# Replacements in a nanobody designed against MraZ

The target was the transcriptional regulator MraZ from Planctomycetota.

Target sequence: MLLTGKYFRSLDDKGRTPLPKPLRDALGHPDRGLLYLAPGSDGSLTAYPEDTFATFADQLAQRSPTQQDVRDFGRLFYAQVQPVEIDRQGRIRIPSDLVQLAQLTKEIVLLGVRDHLEIWNVSRWENYLAEKSLRFDQIAENAFKNPLKEVNRSPDEVDVRPTQPR

Starting nanobody, numbered sequentially along its chain: QVQLVESGGALVQPGGSLRLSCAASGFNFAFRGMRWYRQAPGKEREWVAGIYPPRGVPKYEDSVKGRFTISRDDARNTVYLQMNSLKPEDTAVYYCAKRDSKKGDPNAFYWGQGTQVTVSS

Here is the predicted structure of the unmutated complex.
Amino acid sequence: MLLTGKYFRSLDDKGRTPLPKPLRDALGHPDRGLLYLAPGSDGSLTAYPEDTFATFADQLAQRSPTQQDVRDFGRLFYAQVQPVEIDRQGRIRIPSDLVQLAQLTKEIVLLGVRDHLEIWNVSRWENYLAEKSLRFDQIAENAFKNPLKEVNRSPDEVDVRPTQPR
Amino acid sequence: QVQLVESGGALVQPGGSLRLSCAASGFNFAFRGMRWYRQAPGKEREWVAGIYPPRGVPKYEDSVKGRFTISRDDARNTVYLQMNSLKPEDTAVYYCAKRDSKKGDPNAFYWGQGTQVTVSS
């Protein structure tokens, strides 16, 4: 599954918005598909496909429960997660508390971000993009920084680090 | 290693009731959506109901709403389908299903062997 692209959509008075066909196709043909909506880190919403959510939940459950940060994150995250159905017309209904939290208006932006979706207020997305475009090369370099072992680059067999959704 | 085993299918009169069970093993059951499908002779397999984490949110196909109830017991790794007010149109093989997240195919499922439900007068 690879979710990509930027899609402008309308949000109706009941909080419903159609998912673009490319994103529905990339999600597959879920029989009564489900997305898990949660608050995002930048004032957006994050929508996790079912498999992405299950993988994330498995990873969190494997963490030590004696770590306070792990317990705090689990409580705050699962309390805010809301499952939403993709209806027969390919729409989702965004719960009103999440609409308010992300300041969604009648116009929204849906983003494919590899293994999840993001839902943005259009103006907030455009402001984010304007600010970050000027520094994109630096942002990309920072995102790909890897604190490698110093030394003659250990002849380590390339390890595979699990990718986690964010 | 994923196993899904359905049981509880039977012959029943119209208006009757049955409870199907699906015993699951080989995966972390509590964080996976579980689904019931059915297939009538000569028809495509169709979705009937699903129940989804974290709070066990049930979803139903329109023709079974109000008659069928899906539930789960995470301690026993079992999903149930309580079927009431059964009609001849409900005659099918019923399958328990779970998504196959490891294959990268968004339409891949693990299936049980199915249990036959027959509603006839």

All structures were computational predictions, and all outcomes came from scoring their interfaces rather than from measurement.

## 1. p.Arg35Lys

Binder Arg35, in CDR1, formed a salt bridge with target Glu50 and was replaced by lysine. The mutant was far inferior to the starting design by the score. No reliable binding pose emerged. Because lysine retained the positive charge, the site probably also depended on arginine's reach or its branched hydrogen-bonding group.

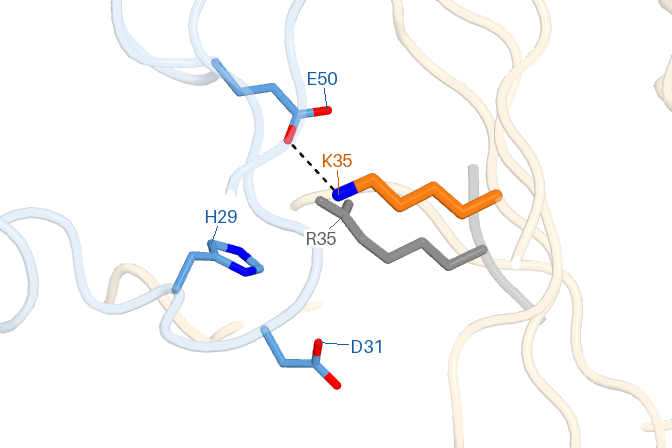
The site of p.Arg35Lys, with the old side chain in gray, the new one in orange and target His29, Asp31 and Glu50 in blue. Throughout, dashed lines are the polar contacts of just the one model drawn; the description keeps to bonds found in a majority of the models.

## 2. p.Pro53Gly

Glycine replaced binder Pro53, a CDR2 residue that only grazed target Tyr36. By the score, the result was greatly inferior, and the nanobody could not be placed with confidence. So light a contact hardly explained the loss. Proline restricts the backbone whereas glycine frees it, so the loop may have lost a useful shape.

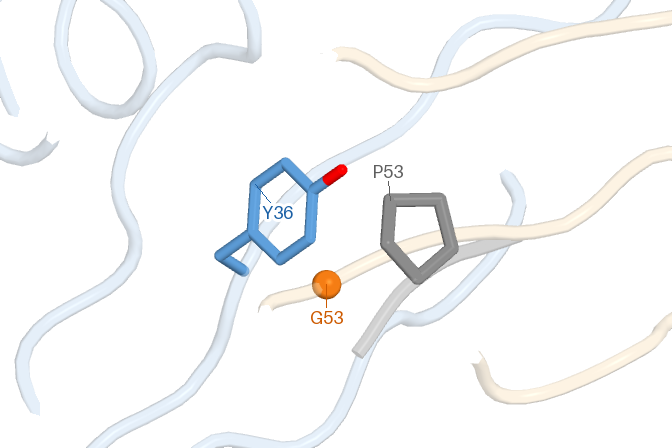
Binder p.Pro53Gly beside target Tyr36.

## 3. p.Arg35Gly

This replacement removed the CDR1 side chain that paired binder Arg35 with target Glu50. The mutant proved far inferior by the score and had no dependable pose. Glycine offered neither charge nor reach, which presumably left the target carboxylate without its partner.

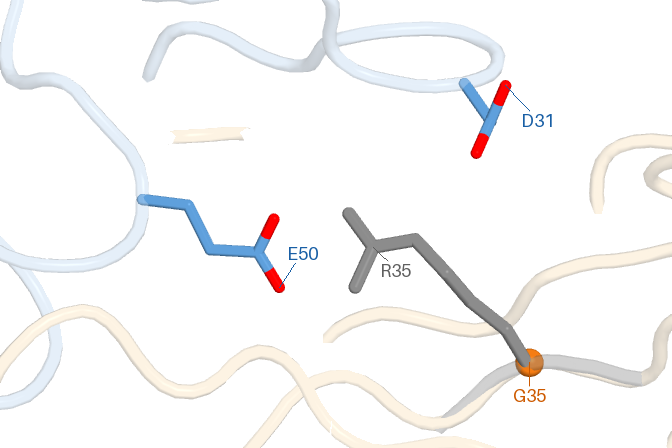
Binder p.Arg35Gly laid onto the earlier design's pose, with target Asp31 and Glu50.

## 4. p.Arg99Tyr

In CDR3, binder Arg99 lay against target Glu50 and formed a salt bridge with target Asp51. Replacing it with tyrosine gave a mutant inferior by the score. Tyrosine touched Asp51 without the ion pair, and binder Val57 lost contact with target Pro83. A neutral, rigid ring probably suited this acidic stretch of helix less well than a flexible cation.

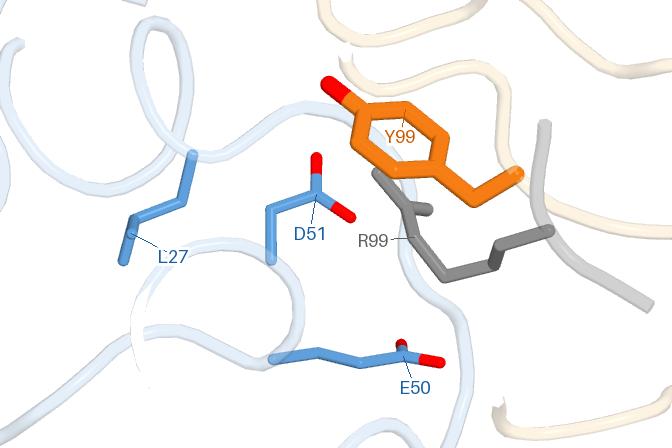
Binder p.Arg99Tyr with target Leu27, Glu50 and Asp51.

## 5. p.Tyr52Ile

Binder Tyr52, in CDR2, rested on target Leu34, a strand residue, and was changed to isoleucine. The score placed this mutant far below the starting design. Its binding pose was uncertain. Hydrophobicity alone seemed insufficient here, perhaps because isoleucine lacked the length, flat ring and hydroxyl of tyrosine.

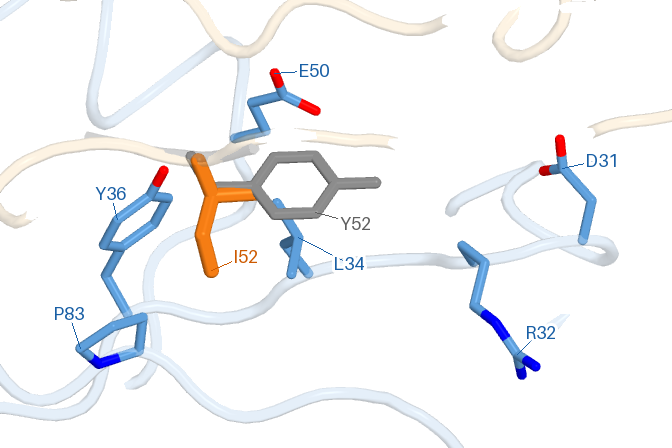
Binder p.Tyr52Ile among target Asp31, Arg32, Leu34, Tyr36, Glu50 and Pro83.

## 6. p.Arg35Tyr

Tyrosine took the place of binder Arg35, the CDR1 partner of target Glu50. The mutant was greatly inferior by the score, with no trustworthy arrangement of the complex. Together with lysine and glycine, this suggested that neither bulk nor charge alone could stand in for arginine's guanidinium group.

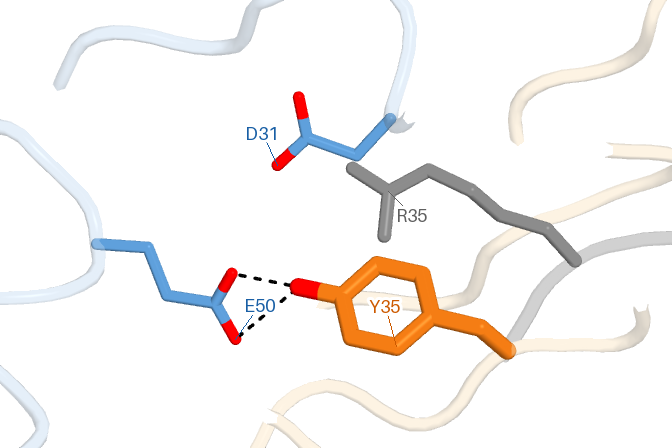
Binder p.Arg35Tyr with target Asp31 and Glu50.

## 7. p.Arg99Lys

Binder Arg99, which contacted target Glu50 and paired with target Asp51 from CDR3, became lysine. The two designs were comparable by the score, and the starting design was retained. Lysine kept the Glu50 contact but not the salt bridge. Set beside the tyrosine mutant, this implied that a flexible, positive side chain mattered more than that particular ion pair.

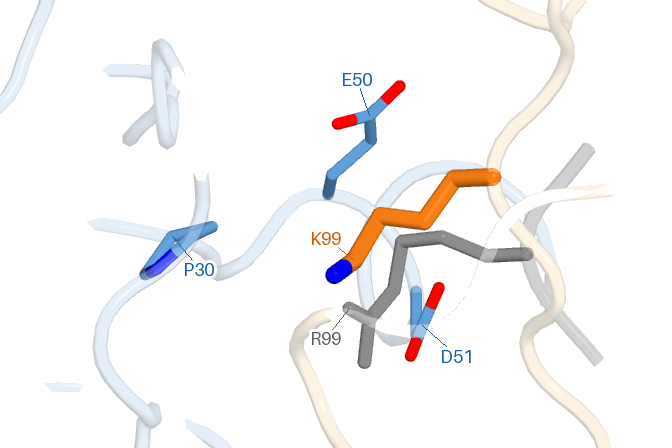
Binder p.Arg99Lys with target Pro30, Glu50 and Asp51.

## 8. p.Arg32Thr, p.Gly33Lys and p.Ser101Trp

In CDR1, binder Arg32 touched target Ala54 and formed a salt bridge with target Asp58, while binder Gly33 brushed target Glu50. Binder Ser101, in CDR3, lay against target Asp51. Replacing them with threonine, lysine and tryptophan, respectively, produced a mutant far inferior by the score. No reliable pose was found. Lost helix contacts or crowding by the larger side chains were plausible causes, but the effects could not be separated.

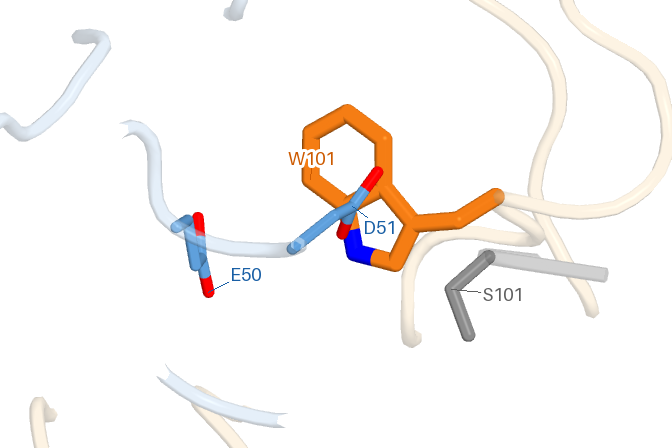
Binder p.Ser101Trp laid onto the earlier design's pose, with target Glu50 and Asp51.

## 9. p.Arg32Val

Here binder Arg32 alone was changed, putting valine at the CDR1 position that contacted target Ala54 and Asp58. By the score, the mutant was inferior. Its placement on the target was uncertain. A short, nonpolar side chain could offer Asp58 neither a salt bridge nor a hydrogen bond, which may account for the decline.

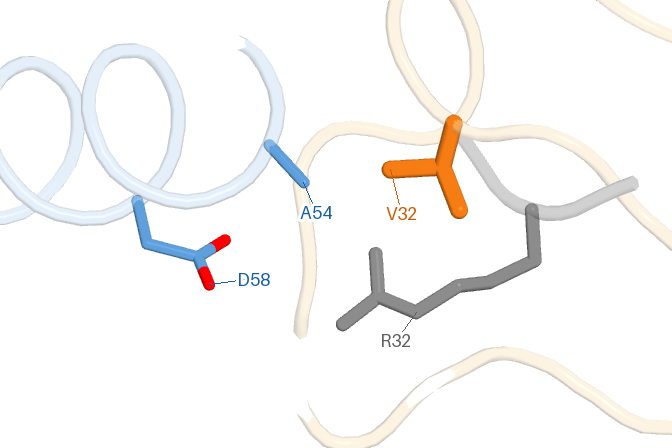
Binder p.Arg32Val with target Ala54 and Asp58.

## 10. p.Ser101Lys

Lysine replaced binder Ser101, the CDR3 residue resting against target Asp51. The score was essentially unchanged, and the replacement was not carried forward. Lysine preserved that contact and added a hydrogen bond to target Thr55. The cost of ordering and desolvating a long side chain may have offset the new bond.

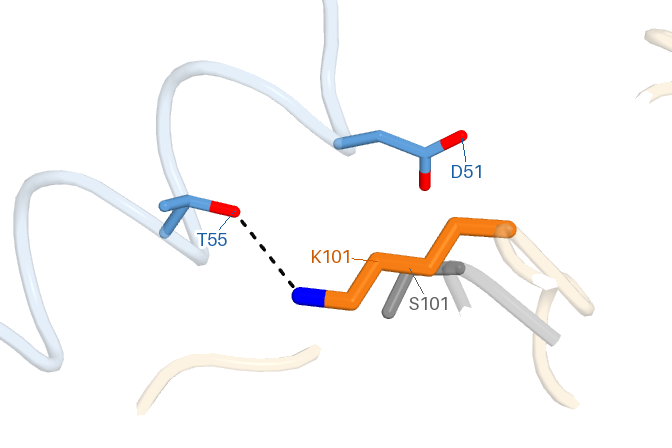
Binder p.Ser101Lys with target Asp51 and Thr55.

## 11. p.Arg32His

Histidine was substituted for binder Arg32, which touched target Ala54 and formed the CDR1 salt bridge to target Asp58. The mutant was superior by the score and became the best design so far.

Histidine sat against both helix residues and hydrogen-bonded to Asp58. Elsewhere, binder Tyr52 and Val57 gained contacts with target Gly33 and Leu34, respectively, and binder Lys59 bonded to the backbone of target Gly33. Binder Trp47 lost contact with target Arg32. A compact polar ring apparently fitted this helix well enough to make the salt bridge dispensable.

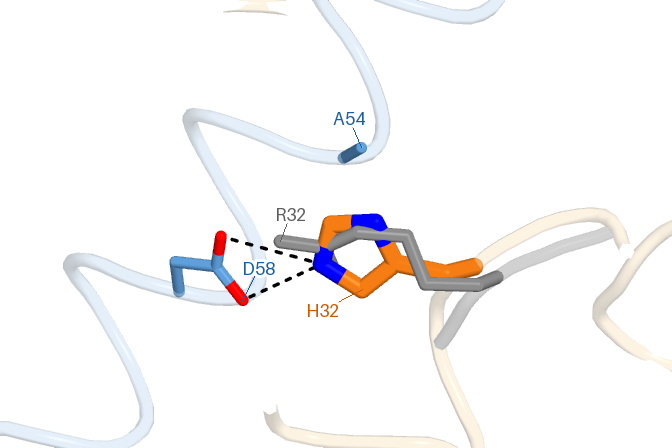
Binder p.Arg32His with target Ala54 and Asp58.

## 12. p.Pro54Val, p.Lys103Ser and p.Phe109Tyr

Binder Pro54, in CDR2, contacted target Tyr36, whereas binder Lys103 and Phe109, in CDR3, had no persistent target contacts. They became valine, serine and tyrosine, respectively. By the score, this mutant was superior to the best design so far, and all three replacements were carried forward with p.Arg32His.

Valine lay against target Phe53, serine remained unengaged, and tyrosine hydrogen-bonded to target Asp31 and Arg32. Binder Tyr37 also bonded to Asp31, and binder Arg35 and Tyr52 to its backbone. A salt bridge from binder Arg35 to Asp31 was lost, as were CDR3 contacts with target Met1 and Gly28. The richer network around Asp31 probably helped, although no single replacement could be credited.

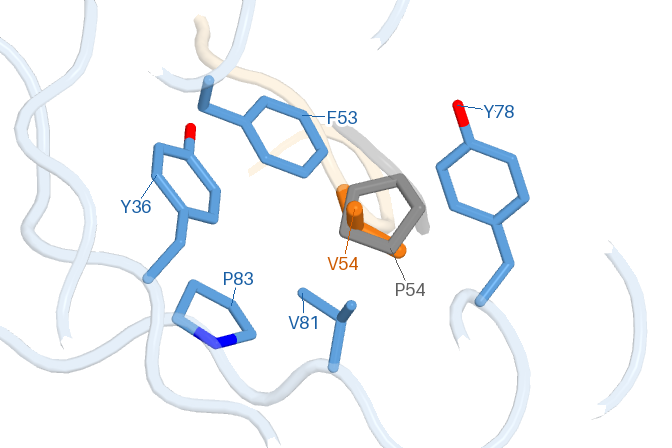
Binder p.Pro54Val among target Tyr36, Phe53, Tyr78, Val81 and Pro83.

## 13. p.Tyr52Leu, p.Arg55Gln and p.Ser101Met

In CDR2, binder Tyr52 bonded to the backbone of target Asp31 and touched target Gly33, Leu34 and Glu50, while binder Arg55 skimmed target Val81, Gln82 and Pro83. Binder Ser101 contacted target Asp51 from CDR3. With leucine, glutamine and methionine in their respective places, the mutant was far inferior by the score. It yielded no dependable pose. Losing the tyrosine was a plausible cause, given the result of p.Tyr52Ile, but the other replacements may have contributed.

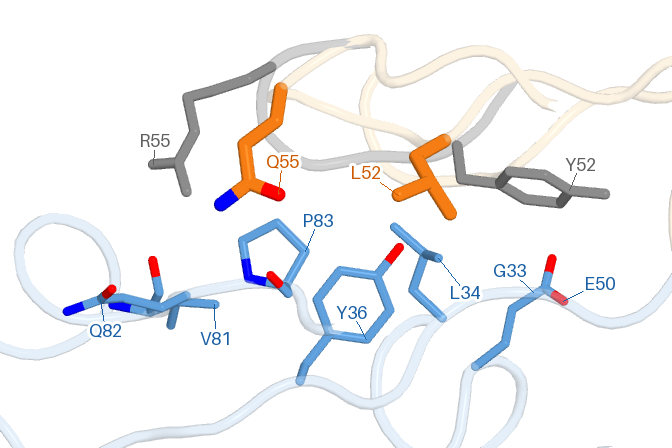
Binder p.Tyr52Leu and p.Arg55Gln laid onto the earlier design's pose, with target Gly33, Leu34, Tyr36, Glu50, Val81, Gln82 and Pro83.

## 14. p.Val57Ser

Binder Val57, a CDR2 residue in contact with target Leu34, was replaced by serine. The outcome was greatly inferior by the score. Serine made no lasting contact, and the nanobody shifted. Binder Arg35 and Tyr52 lost their bonds to the backbone of target Asp31, binder Phe31 traded target Ala61 for Tyr78, and binder Pro106 regained target Gly28. A small hydrophobic contact thus seemed to help hold the wider interface in register.

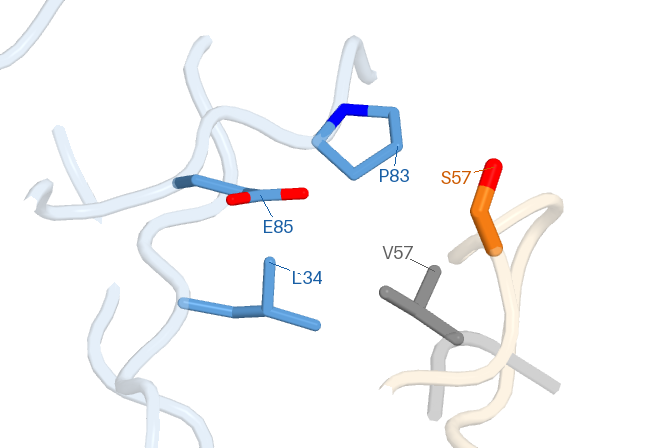
Binder p.Val57Ser with target Leu34, Pro83 and Glu85.

## 15. p.Val54Met, p.Arg55Val and p.Ser101Asn

In CDR2, methionine replaced binder Val54, which rested on target Phe53, and valine replaced binder Arg55, which lightly touched target Val81 through Pro83. Asparagine replaced binder Ser101, the CDR3 neighbor of target Asp51. This combination was inferior by the score.

The pose moved, with methionine meeting target Tyr78 and the new valine finding no consistent partner. Asparagine touched target Asp51 and Ala54 and hydrogen-bonded to target Thr55 and Asp58. However, binder Phe31 and His32 lost packing against target Ala61 and Asp58, respectively, and binder Arg35 lost its bond to the backbone of target Asp31. The added contacts apparently did not repay the displacement, which could not be traced to one replacement.

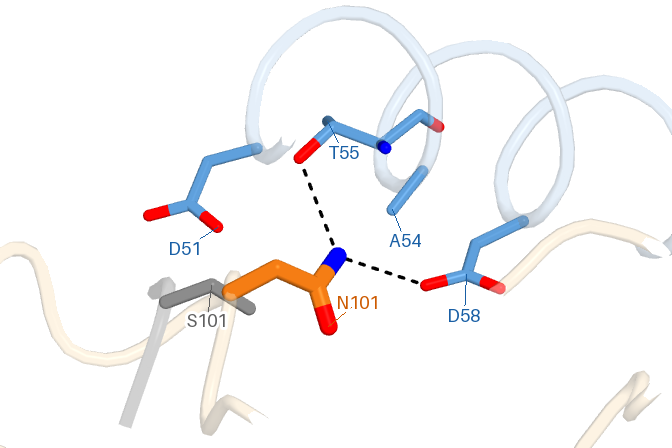
Binder p.Ser101Asn with target Asp51, Ala54, Thr55 and Asp58.

## 16. p.Pro58Thr

Threonine replaced binder Pro58, a CDR2 residue without sustained target contact. Superior by the score, this mutant became the best design so far. Threonine likewise made no steady contact, but binder Val54 gained packing against target Tyr36, Val81 and Pro83, while binder Tyr109 lost its bond to target Arg32. The benefit was probably indirect: releasing the proline's backbone constraint may have let CDR2 settle into the hydrophobic patch.

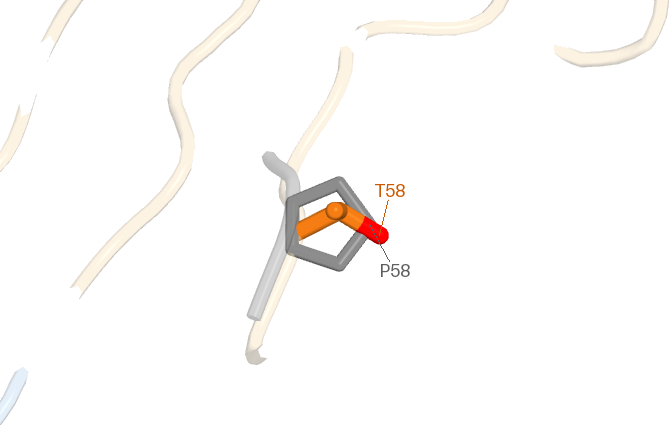
Binder p.Pro58Thr, with no target residue near enough to be drawn.

## 17. p.His32Tyr, p.Pro53Gly and p.Val54Leu

Binder His32, in CDR1, touched target Ala54 and bonded to target Asp58. In CDR2, binder Pro53 touched target Phe53 and bonded through its backbone to target Tyr36, while binder Val54 nestled among target Tyr36, Phe53, Val81 and Pro83. Changing them to tyrosine, glycine and leucine, respectively, left the mutant far inferior by the score.

In a shifted pose, tyrosine kept the helix contacts and added target Thr55, the glycine backbone bonded to target Glu50, and leucine only grazed target Tyr36. Binder Arg35, Tyr37 and Tyr52 lost hydrogen bonds to target Asp31. Since p.Pro53Gly had been harmful alone, a loosened CDR2 was a likely contributor, though the other replacements were not isolated.

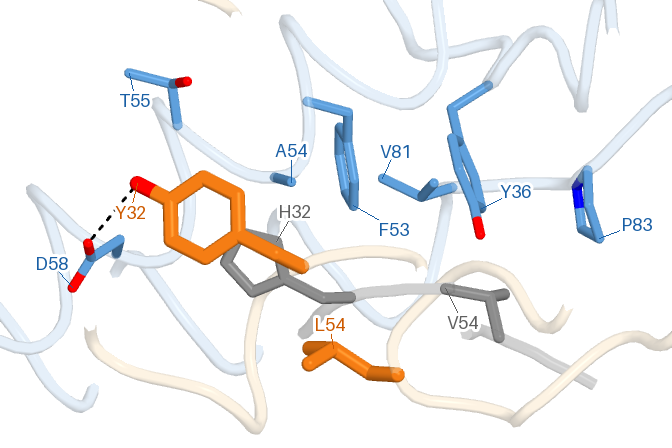
Binder p.His32Tyr and p.Val54Leu with target Tyr36, Phe53, Ala54, Thr55, Asp58, Val81 and Pro83.

## 18. p.Arg35Ser, p.Arg55Lys and p.Ser101Met

Binder Arg35, in CDR1, formed salt bridges with target Asp31 and Glu50 and bonded to the Asp31 backbone. Binder Arg55, in CDR2, lay along target Gln82 and Pro83, and binder Ser101, in CDR3, touched target Asp51. They became serine, lysine and methionine, respectively. By the score, the mutant was greatly inferior, and it could not be positioned reliably. Loss of Arg35 was a likely cause, as every single replacement there had been damaging, although the other changes could not be excluded.

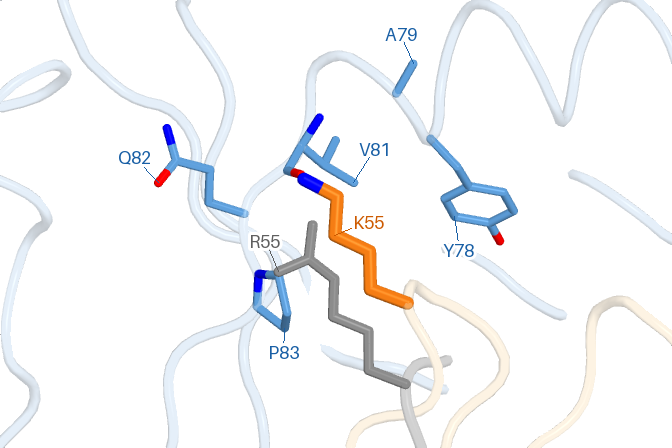
Binder p.Arg55Lys with target Tyr78, Ala79, Val81, Gln82 and Pro83.

## Final design and predicted preferences of MraZ

Mutant 16 was the best overall, carrying p.Arg32His, p.Pro54Val, p.Pro58Thr, p.Lys103Ser and p.Phe109Tyr. It was far superior to the starting design by the score, and its interface was predicted with confidence.

Final sequence: QVQLVESGGALVQPGGSLRLSCAASGFNFAFHGMRWYRQAPGKEREWVAGIYPVRGVTKYEDSVKGRFTISRDDARNTVYLQMNSLKPEDTAVYYCAKRDSKSGDPNAYYWGQGTQVTVSS

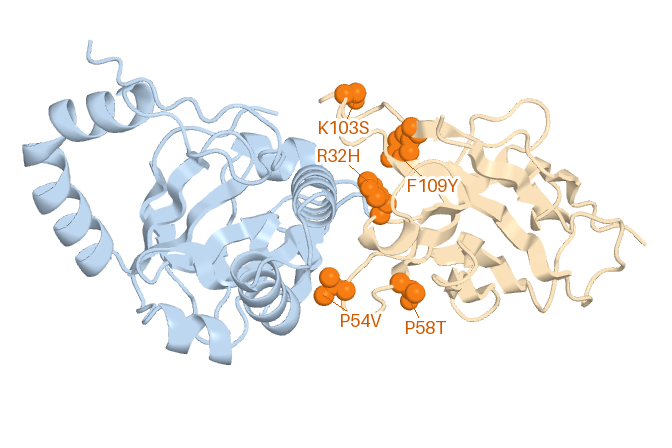
The final complex, with the target in pale blue, the binder in pale orange and side chains that differ from the start as orange spheres.

The predictions favored a polar network around target Asp31 and Glu50. Binder Arg35 and Tyr52 engaged both residues, and no tested substitute served at either position. Binder Tyr37 and Tyr109 added hydrogen bonds to Asp31. Along the target helix, the preferred choices were histidine at binder position 32, facing Ala54 and Asp58, and arginine or lysine at binder position 99, near Asp51. Binder position 101 accepted serine or lysine.

Against the target's hydrophobic surface, the predictions favored a compact CDR2, with binder Pro53 probably setting its shape, Val54 filling the patch around target Tyr36 and Phe53, Val57 covering the target strands and Thr58 helping indirectly. They argued against replacing binder Arg35 or Tyr52, and against glycine at binder position 53, serine at 57, valine at 32 and tyrosine at 99. Extra contacts were disfavored when they came with a shifted pose that broke the hydrogen bonds around target Asp31.